# Editing an antibody Fv against a bacterial DMP19 domain-containing protein

Target, a DNA mimic protein DMP19 C-terminal domain-containing protein: MNPGDVVDLVMELESEVNNGGLHQFFYNSSGDSTSDTINALESIGATVFADILRRAASKFPGNMPPRDTMQRRALMQEKLPRADVFRDLDKEFLAYPEDLSGLIAAYKRQFPNVAFRAREEI

Starting Fv: VH: QVQLQESGPGLVKPSETLSLTCTVSGGSILTFPSSSGWIRQPPGKGLEWIGSIDHKGRISYNPSLKSRVTISVDTSKNQFSLKMNSMTAADTAVYYCARTSVFPPKKSGRRKVYVFAYWGQGTLVTVSS VL: QSALTQPPSVSGAPGQRVAISCTGSSANIGAGELVHWYQQLPRTAPKLLIYGNEDRLSGVPDRFSGSQSGTSASLVITGLQPEDEADYFCQSKDYDSPAYVFGTGTKVTVL

Predicted starting complex, target first:
Amino acid sequence: MNPGDVVDLVMELESEVNNGGLHQFFYNSSGDSTSDTINALESIGATVFADILRRAASKFPGNMPPRDTMQRRALMQEKLPRADVFRDLDKEFLAYPEDLSGLIAAYKRQFPNVAFRAREEI
Amino acid sequence: QVQLQESGPGLVKPSETLSLTCTVSGGSILTFPSSSGWIRQPPGKGLEWIGSIDHKGRISYNPSLKSRVTISVDTSKNQFSLKMNSMTAADTAVYYCARTSVFPPKKSGRRKVYVFAYWGQGTLVTVSS
Amino acid sequence: QSALTQPPSVSGAPGQRVAISCTGSSANIGAGELVHWYQQLPRTAPKLLIYGNEDRLSGVPDRFSGSQSGTSASLVITGLQPEDEADYFCQSKDYDSPAYVFGTGTKVTVL
Repeated sequence: MNPGDVVDLVMELESEVNNGGLHQFFYNSSGDSTSDTINALESIGATVFADILRRAASKFPGNMPPRDTMQRRALMQEKLPRADVFRDLDKEFLAYPEDLSGLIAAYKRQFPNVAFRAREEI
Repeated sequence: QVQLQESGPGLVKPSETLSLTCTVSGGSILTFPSSSGWIRQPPGKGLEWIGSIDHKGRISYNPSLKSRVTISVDTSKNQFSLKMNSMTAADTAVYYCARTSVFPPKKSGRRKVYVFAYWGQGTLVTVSS
Repeated sequence: QSALTQPPSVSGAPGQRVAISCTGSSANIGAGELVHWYQQLPRTAPKLLIYGNEDRLSGVPDRFSGSQSGTSASLVITGLQPEDEADYFCQSKDYDSPAYVFGTGTKVTVL
């Protein structure tokens, strides 16, 4: 997995969880890449965030969400009621137990010749 | 500064297709983590989200409108567009394009906030025979 | 699909306090989705006022405050001024999908 994809997957996860929690991450096409996103988190040293996402994935039958978006949505509707499934894991993620922006920045510095996707900052 | 401007006809006949374009300046249309979208407001009434495009080009629609709405993007012109088929008098409204921005929480332990912070000035579309 | 419910109008004299309720459901505000508030002056686009339930956008006076409890949210304007006469909309999101949900709107009249 190239360094650009690693950063994109991590940033996508952060965006989805901040916007609508882990439920939204799995509901959207971002969930197609759950396994790759776990690996991307490990690659930047975000091991606590990787553990959070791994534990969330384990709530699916077979311990990993299906890659197919429509199959995954149907499974979520049937087996994973929204009321409390990801609430505690969202809370852990949003406590920012690691300096995620710092880990992303440090990873980017290892690859000065890679053109990383631009990010809008406030 | 990011700015948005709607363009398109102000009058549409019943049963015909509305076509609107939003031109974005001061930033690229597909910029992480922003979404750009269409929101309408019938005269004297509330706001209704029509649909939006996220930073990956993924499109989402209001389920009540999805069957007759198409949103598209032209990155070379930094524009995104709305087409709405089968227009009726009930579709008479001001149509806004808008874009989300990300805001850090002011208190520790809270999540980043994604909210429509940039709005075009709006364009009135009247559906009249 | 369903709008957030707001009173159609509220009024107050200059210097007084007005409050605008925004009532949602367990599918949006009650699920932990954030509430944002917009001010819309006549014939203008909505302008963001409050984001993330209670955070004021830069330049918004501290007489504007937002709060959330249960399935509802509230915008409070203290020290009401003539320029506060506008329409106010709340906005949230459905938890299960990316469908944005706006409030029905409240006209604030300064007497």

The site was mostly helical, taking in stretches within M11–S30 and M76–Y96, plus a loop at R117–I122. Heavy- and light-chain residues carry the prefixes H: and L:, numbered sequentially along each chain, and unprefixed residues are the target's. All structures and outcomes here were predicted, and none was measured. Each round started from the baseline, the best design up to that point.

## Round 1: H:32

Given F to I at position H:32, predicted binding dropped sharply. In CDR-H1, H:F32 had rested against M11, E12, S15, R117 and R119, and its backbone had hydrogen-bonded to that of E120. The variant could not be placed reliably on the target. Isoleucine is also hydrophobic, so the ring's size and flat shape probably mattered.

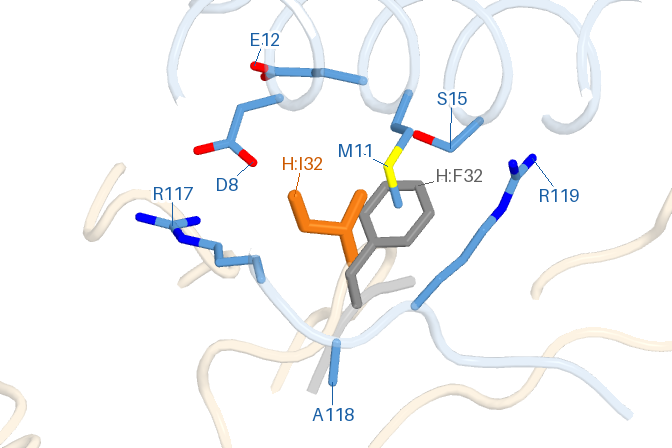
F to I at H:32 near M11, S15, R117 and R119, with the old side chain gray, the new one orange and target residues blue. Each close-up shows one of several predicted models, with close polar atoms joined by dashes; the discussion ignores those that don't recur across predictions.

## Round 2: H:32, H:118, L:95 and L:98

Carrying F to N at H:32, Y to P at H:118, Y to H at L:95 and P to S at L:98, the modelled complex appeared far less stable than the baseline. No dependable pose emerged. H:Y118 had only grazed E120, while L:Y95 had lain against H23 and L:P98 against Y27. Losing the H:F32 ring might have sufficed, but no edit was isolated.

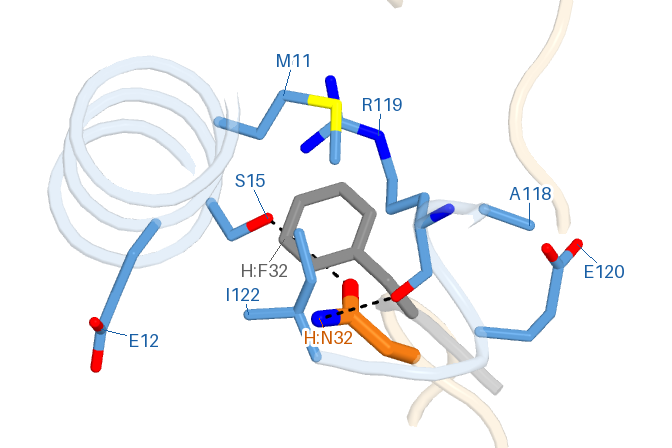
F to N at H:32, with M11, S15, R119 and E120.

## Round 3: H:110, H:114, L:31 and L:98

With R to G at H:110, Y to F at H:114, A to D at L:31 and P to Y at L:98, engagement was predicted to be enhanced. Previously without steady contacts, H:110 now made a backbone hydrogen bond to Y96, and L:31 a salt bridge with R87. H:F114 kept the tyrosine's packing on S15, N18 and N19. L:Y98 traded proline's contact with Y27 for packing on H23 and Q24 and a hydrogen bond to H23. All four edits entered the baseline, their separate contributions unknown.

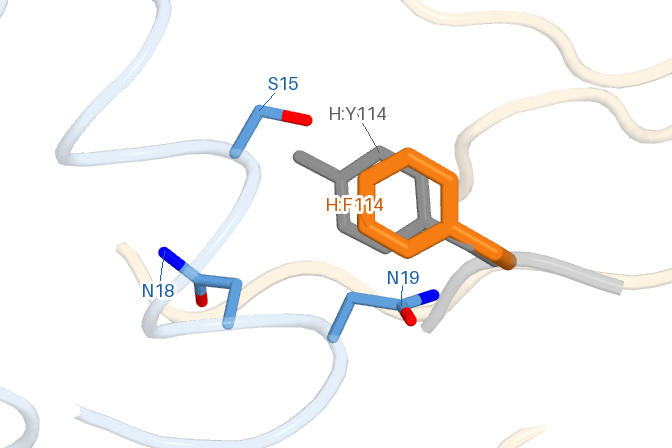
Y to F at H:114, with S15, N18 and N19.

## Round 4: H:57

G to R at position H:57 left predicted binding flat. Neither residue held a steady target contact from this CDR-H2 position, so the added charge apparently found no partner. Glycine stayed.

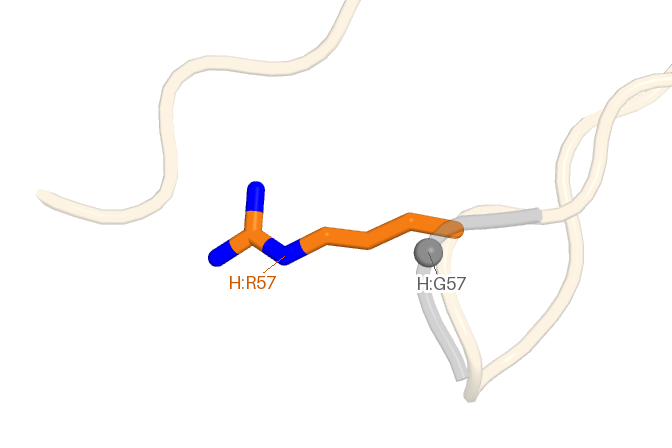
G to R at H:57, with no target residue close enough to draw.

## Round 5: H:58

In silico, R to L at position H:58 gave a large decline in affinity. The arginine had only brushed N28 and S29, and leucine packed against N28, so these contacts did not explain the loss. H:R58 had paired with E12 in the starting design, suggesting that positive charge suited this acidic neighborhood. Arginine was retained.

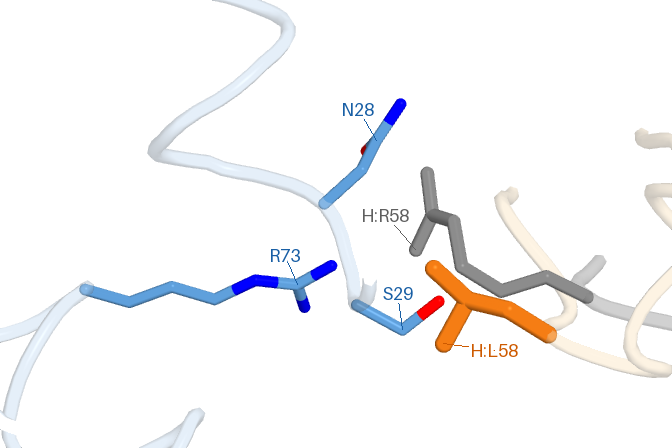
R to L at H:58, with N28, S29 and R73.

## Round 6: H:110

Given G to T at position H:110, computed binding fell. The backbone hydrogen bond to Y96 gave way to marginal contact with L94 and Y96, and H:K56 lost its packing on E12. Glycine, which was kept, may have allowed a CDR-H3 conformation that branched threonine resisted.

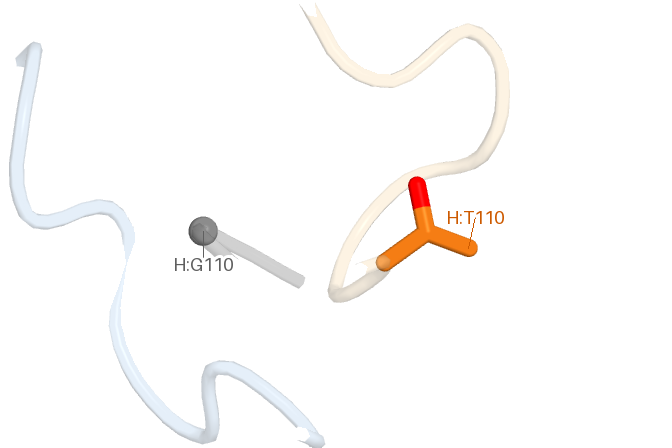
T replacing G at H:110, with the old binder laid onto the new pose and no target residue close enough to draw.

## Round 7: H:108

Carrying S to N at position H:108, the modelled complex appeared more stable and became the baseline. Serine had skimmed L94, and asparagine merely skimmed A95 and Y96. Elsewhere, H:R58 hydrogen-bonded to S29, H:K112 packed on N18 and L:Y95 reached G20, so the benefit may have been indirect.

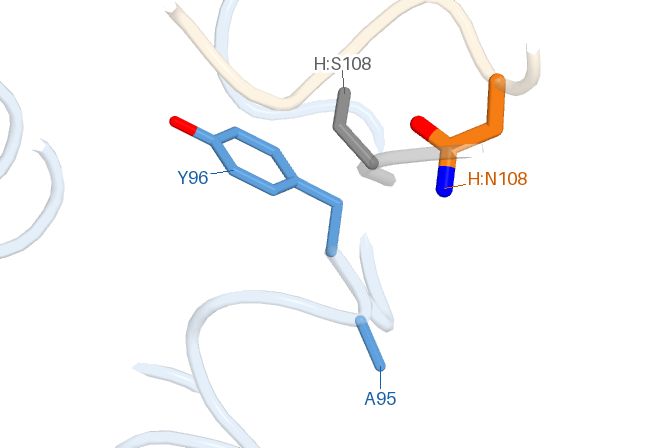
S to N at H:108 near A95 and Y96, with the old binder laid onto the new pose.

## Round 8: L:33

Once the binder took on E to Q at position L:33, its predicted engagement was enhanced. Glutamate had scarcely reached N19, and glutamine held no steady contact. However, L:D96 gained packing on R82 and L:Y100 a hydrogen bond to N19, while H:R58 left N28 and L:Y95 left A83. Removing a charge with no partner may have eased the approach of CDR-L1. The edit was carried forward.

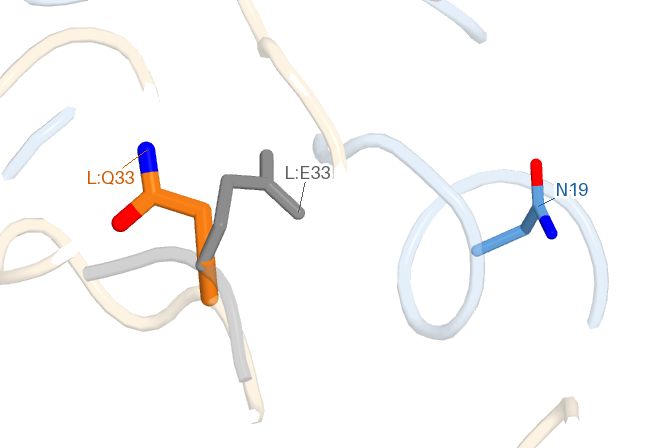
E to Q at L:33, beside N19.

## Round 9: L:98

Y to H at position L:98 kept computed binding level with the baseline. Histidine reproduced tyrosine's hydrogen bond to H23 and its packing on H23, Q24 and Y27, suggesting that either polar ring suited this patch. Tyrosine remained.

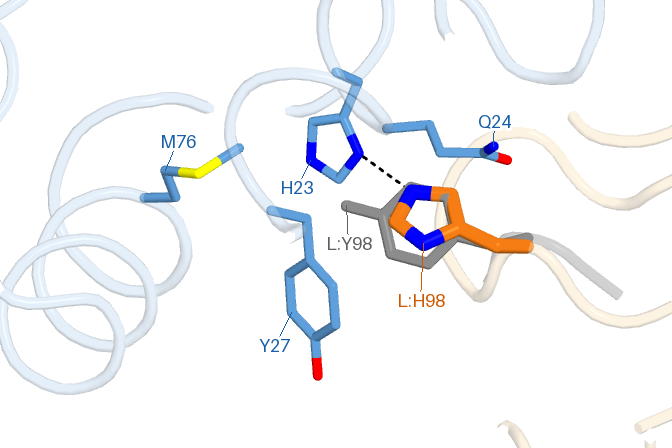
Y to H at L:98, with H23, Q24, Y27 and M76.

## Round 10: L:32

In silico, G to V at position L:32 improved affinity. Glycine had only grazed L94, whereas valine packed against D90 and K91, plausibly filling a gap along that helix. On either side, L:D31 gained a salt bridge with K91 and L:Q33 a hydrogen bond to R87. This variant became the baseline.

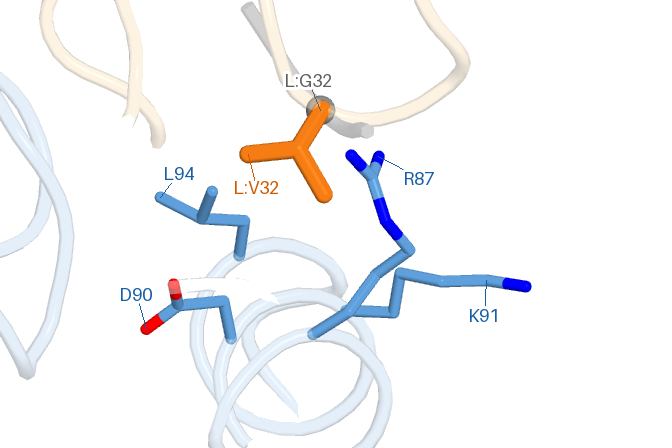
G to V at L:32, with R87, D90, K91 and L94.

## Round 11: H:31

Given T to N at position H:31, predicted binding stayed level. Both residues packed against E120, and asparagine added a hydrogen bond to it. That bond may have gained little over the bonds to water it replaced. The edit was not adopted.

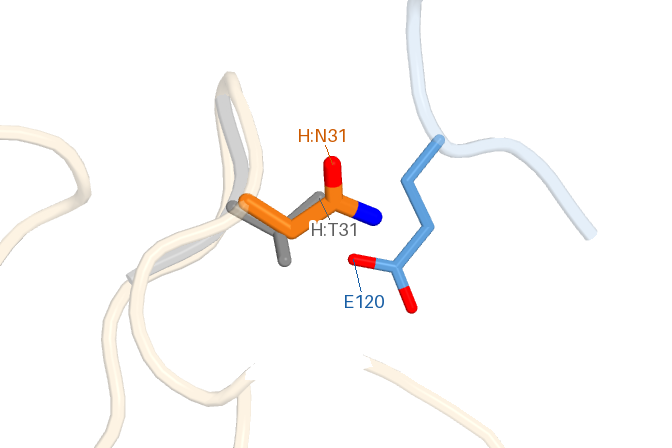
T to N at H:31, beside E120.

## Round 12: H:34

Carrying S to N at position H:34, the modelled complex appeared as stable as the baseline. Serine's hydrogen bond to E120 dwindled to a faint contact, so it seemed dispensable, perhaps because H:F32 and H:R99 also held E120. Serine stayed.

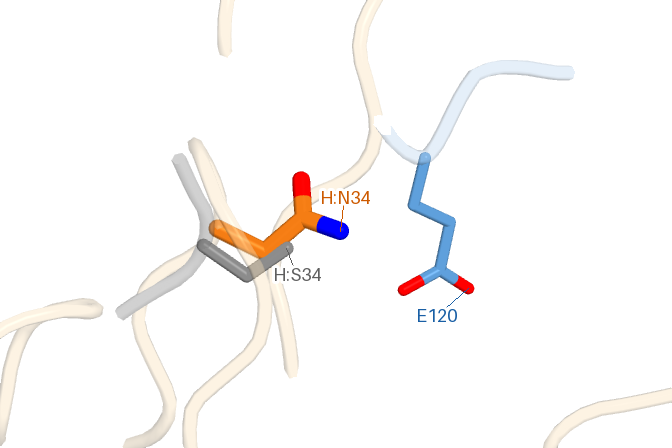
S to N at H:34, beside E120.

## Round 13: H:111, L:26, L:93 and L:95

With R to Y at H:111, S to Q at L:26, K to G at L:93 and Y to F at L:95, predicted engagement was severely impaired. The variant had no trustworthy pose. H:R111 had lain against L94 and Y96, and L:S26 had brushed R82 and R87. L:K93 had hydrogen-bonded to N19 and Q24, while L:Y95 had packed on A83 and R87 and hydrogen-bonded to D90. Stripping polar groups from CDR-L3 was a plausible but untested cause, and the set was discarded.

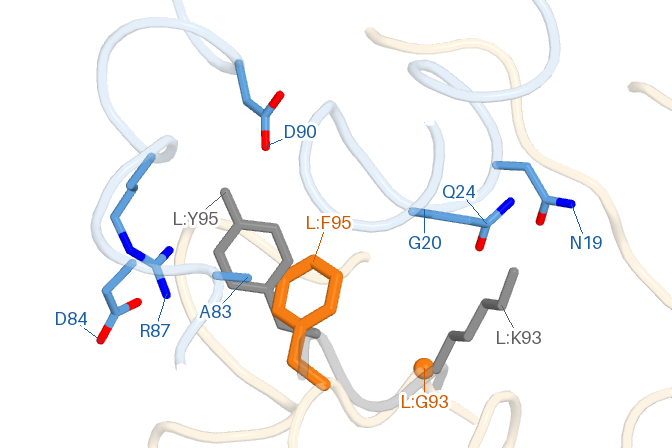
Y to F at L:95 and K to G at L:93 near N19, Q24, R87 and D90, with the variant laid onto the earlier design's pose.

## Round 14: H:55

H to N at position H:55 left predicted binding flat. Histidine's hydrogen bond to E12 disappeared, and asparagine hardly reached R117. Neighboring H:K56 formed a salt bridge with E12, which may have compensated. Histidine was kept.

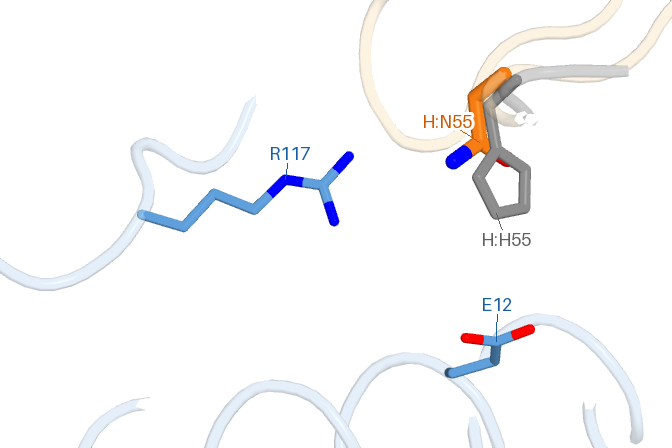
H to N at H:55, with E12 and R117.

## Round 15: L:96

In silico, D to G at position L:96 lowered affinity. Aspartate had packed against R82, formed a salt bridge with it and hydrogen-bonded to the A83 backbone, whereas glycine only grazed A83. L:Q33 also lost its bond to R87. New contacts from L:S26, L:V32 and L:Y95 apparently did not make up the loss, and aspartate remained.

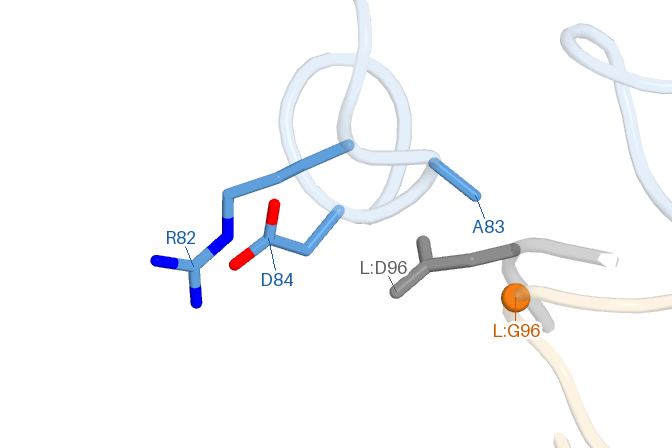
D to G at L:96, with R82, A83 and D84.

## Round 16: H:32, H:99, H:114 and L:32

Given F to D at H:32, R to Y at H:99, F to Y at H:114 and V to W at L:32, computed binding dropped steeply. H:D32 and H:Y99 held no steady contacts, forfeiting the ring's packing and backbone bond and the arginine's salt bridge with E120. H:Y114 kept S15 and N19 but lost N18. L:W32 shifted from D90 and K91 to R87, K91 and L94, and the L:D31–R87 salt bridge broke. Release of the loop around E120 probably contributed, though the edits were not separated. None was kept.

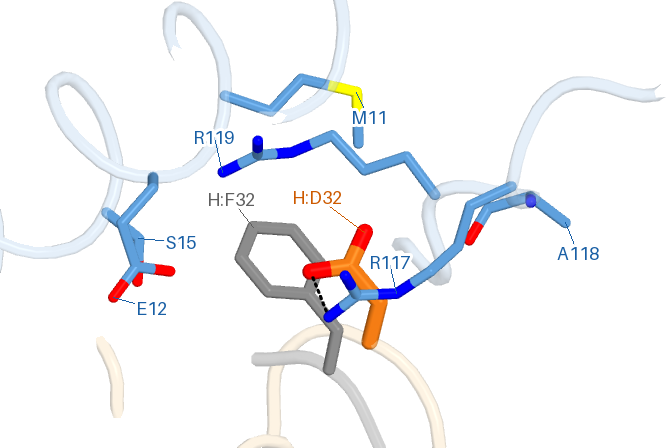
F to D at H:32, with M11, E12, S15, R117 and R119.

## Round 17: H:34, L:32, L:33 and L:98

Carrying S to T at H:34, V to T at L:32, Q to V at L:33 and Y to Q at L:98, the modelled complex appeared less stable. H:T34 touched E120 without hydrogen-bonding, and L:T32 added L94 to valine's contacts. L:V33 could not keep glutamine's bond to R87, and L:Q98 left H23 and Y27 for G20 while still touching Q24. The H:R99–E120 and L:D31–R87 salt bridges also vanished. No single edit could be blamed, and the baseline stood.

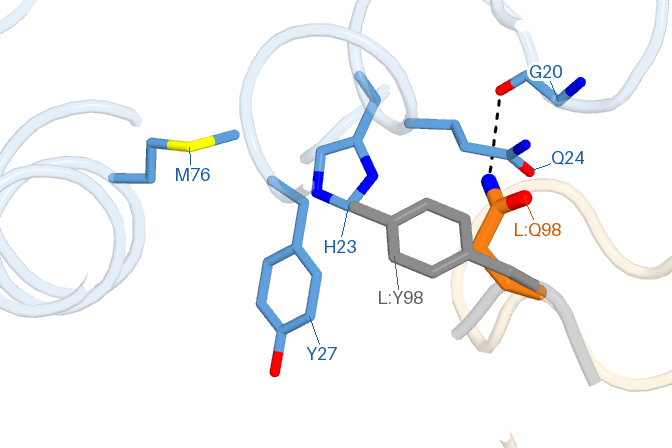
Y to Q at L:98, with G20, H23, Q24, Y27 and M76.

## The best design and what the target favored

The round 10 design was best overall, with a confidently modelled interface and far better predicted binding than the start. It carried H:N108, H:G110, H:F114, L:D31, L:V32, L:Q33 and L:Y98.

Final Fv: VH: QVQLQESGPGLVKPSETLSLTCTVSGGSILTFPSSSGWIRQPPGKGLEWIGSIDHKGRISYNPSLKSRVTISVDTSKNQFSLKMNSMTAADTAVYYCARTSVFPPKKNGGRKVFVFAYWGQGTLVTVSS VL: QSALTQPPSVSGAPGQRVAISCTGSSANIGDVQLVHWYQQLPRTAPKLLIYGNEDRLSGVPDRFSGSQSGTSASLVITGLQPEDEADYFCQSKDYDSYAYVFGTGTKVTVL

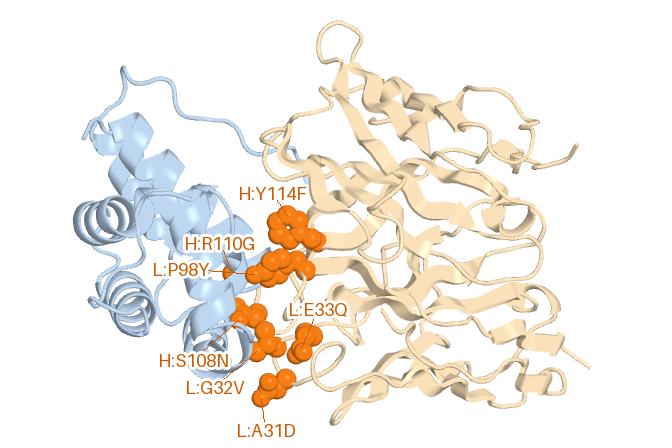
The final complex, with the target pale blue, the binder pale orange and side chains differing from the start as orange spheres.

The predictions favored phenylalanine at H:32 against M11, S15, R117 and R119, arginine at H:58 near E12 and E16, and aspartate at L:96 against R82. In CDR-H3 they preferred glycine at H:110 and asparagine at H:108, beside L94 and Y96. In CDR-L1 they preferred a compact valine at L:32 against D90 and K91, and neutral glutamine at L:33. Either tyrosine or histidine served at L:98, on H23, Q24 and Y27.

Other contacts were never tested singly: L:D31 with R87 and K91, H:R99 with E120, H:K112 with E14, H:F114 with S15, N18 and N19, and the hydrogen bonds of L:K93 and L:Y95. Positions H:31, H:34, H:55 and H:57 each tolerated the one substitution tried there alone. The predictions argued against losing the H:32 ring, removing the charged side chains at H:58 or L:96, placing threonine at H:110 or restoring glutamate at L:33.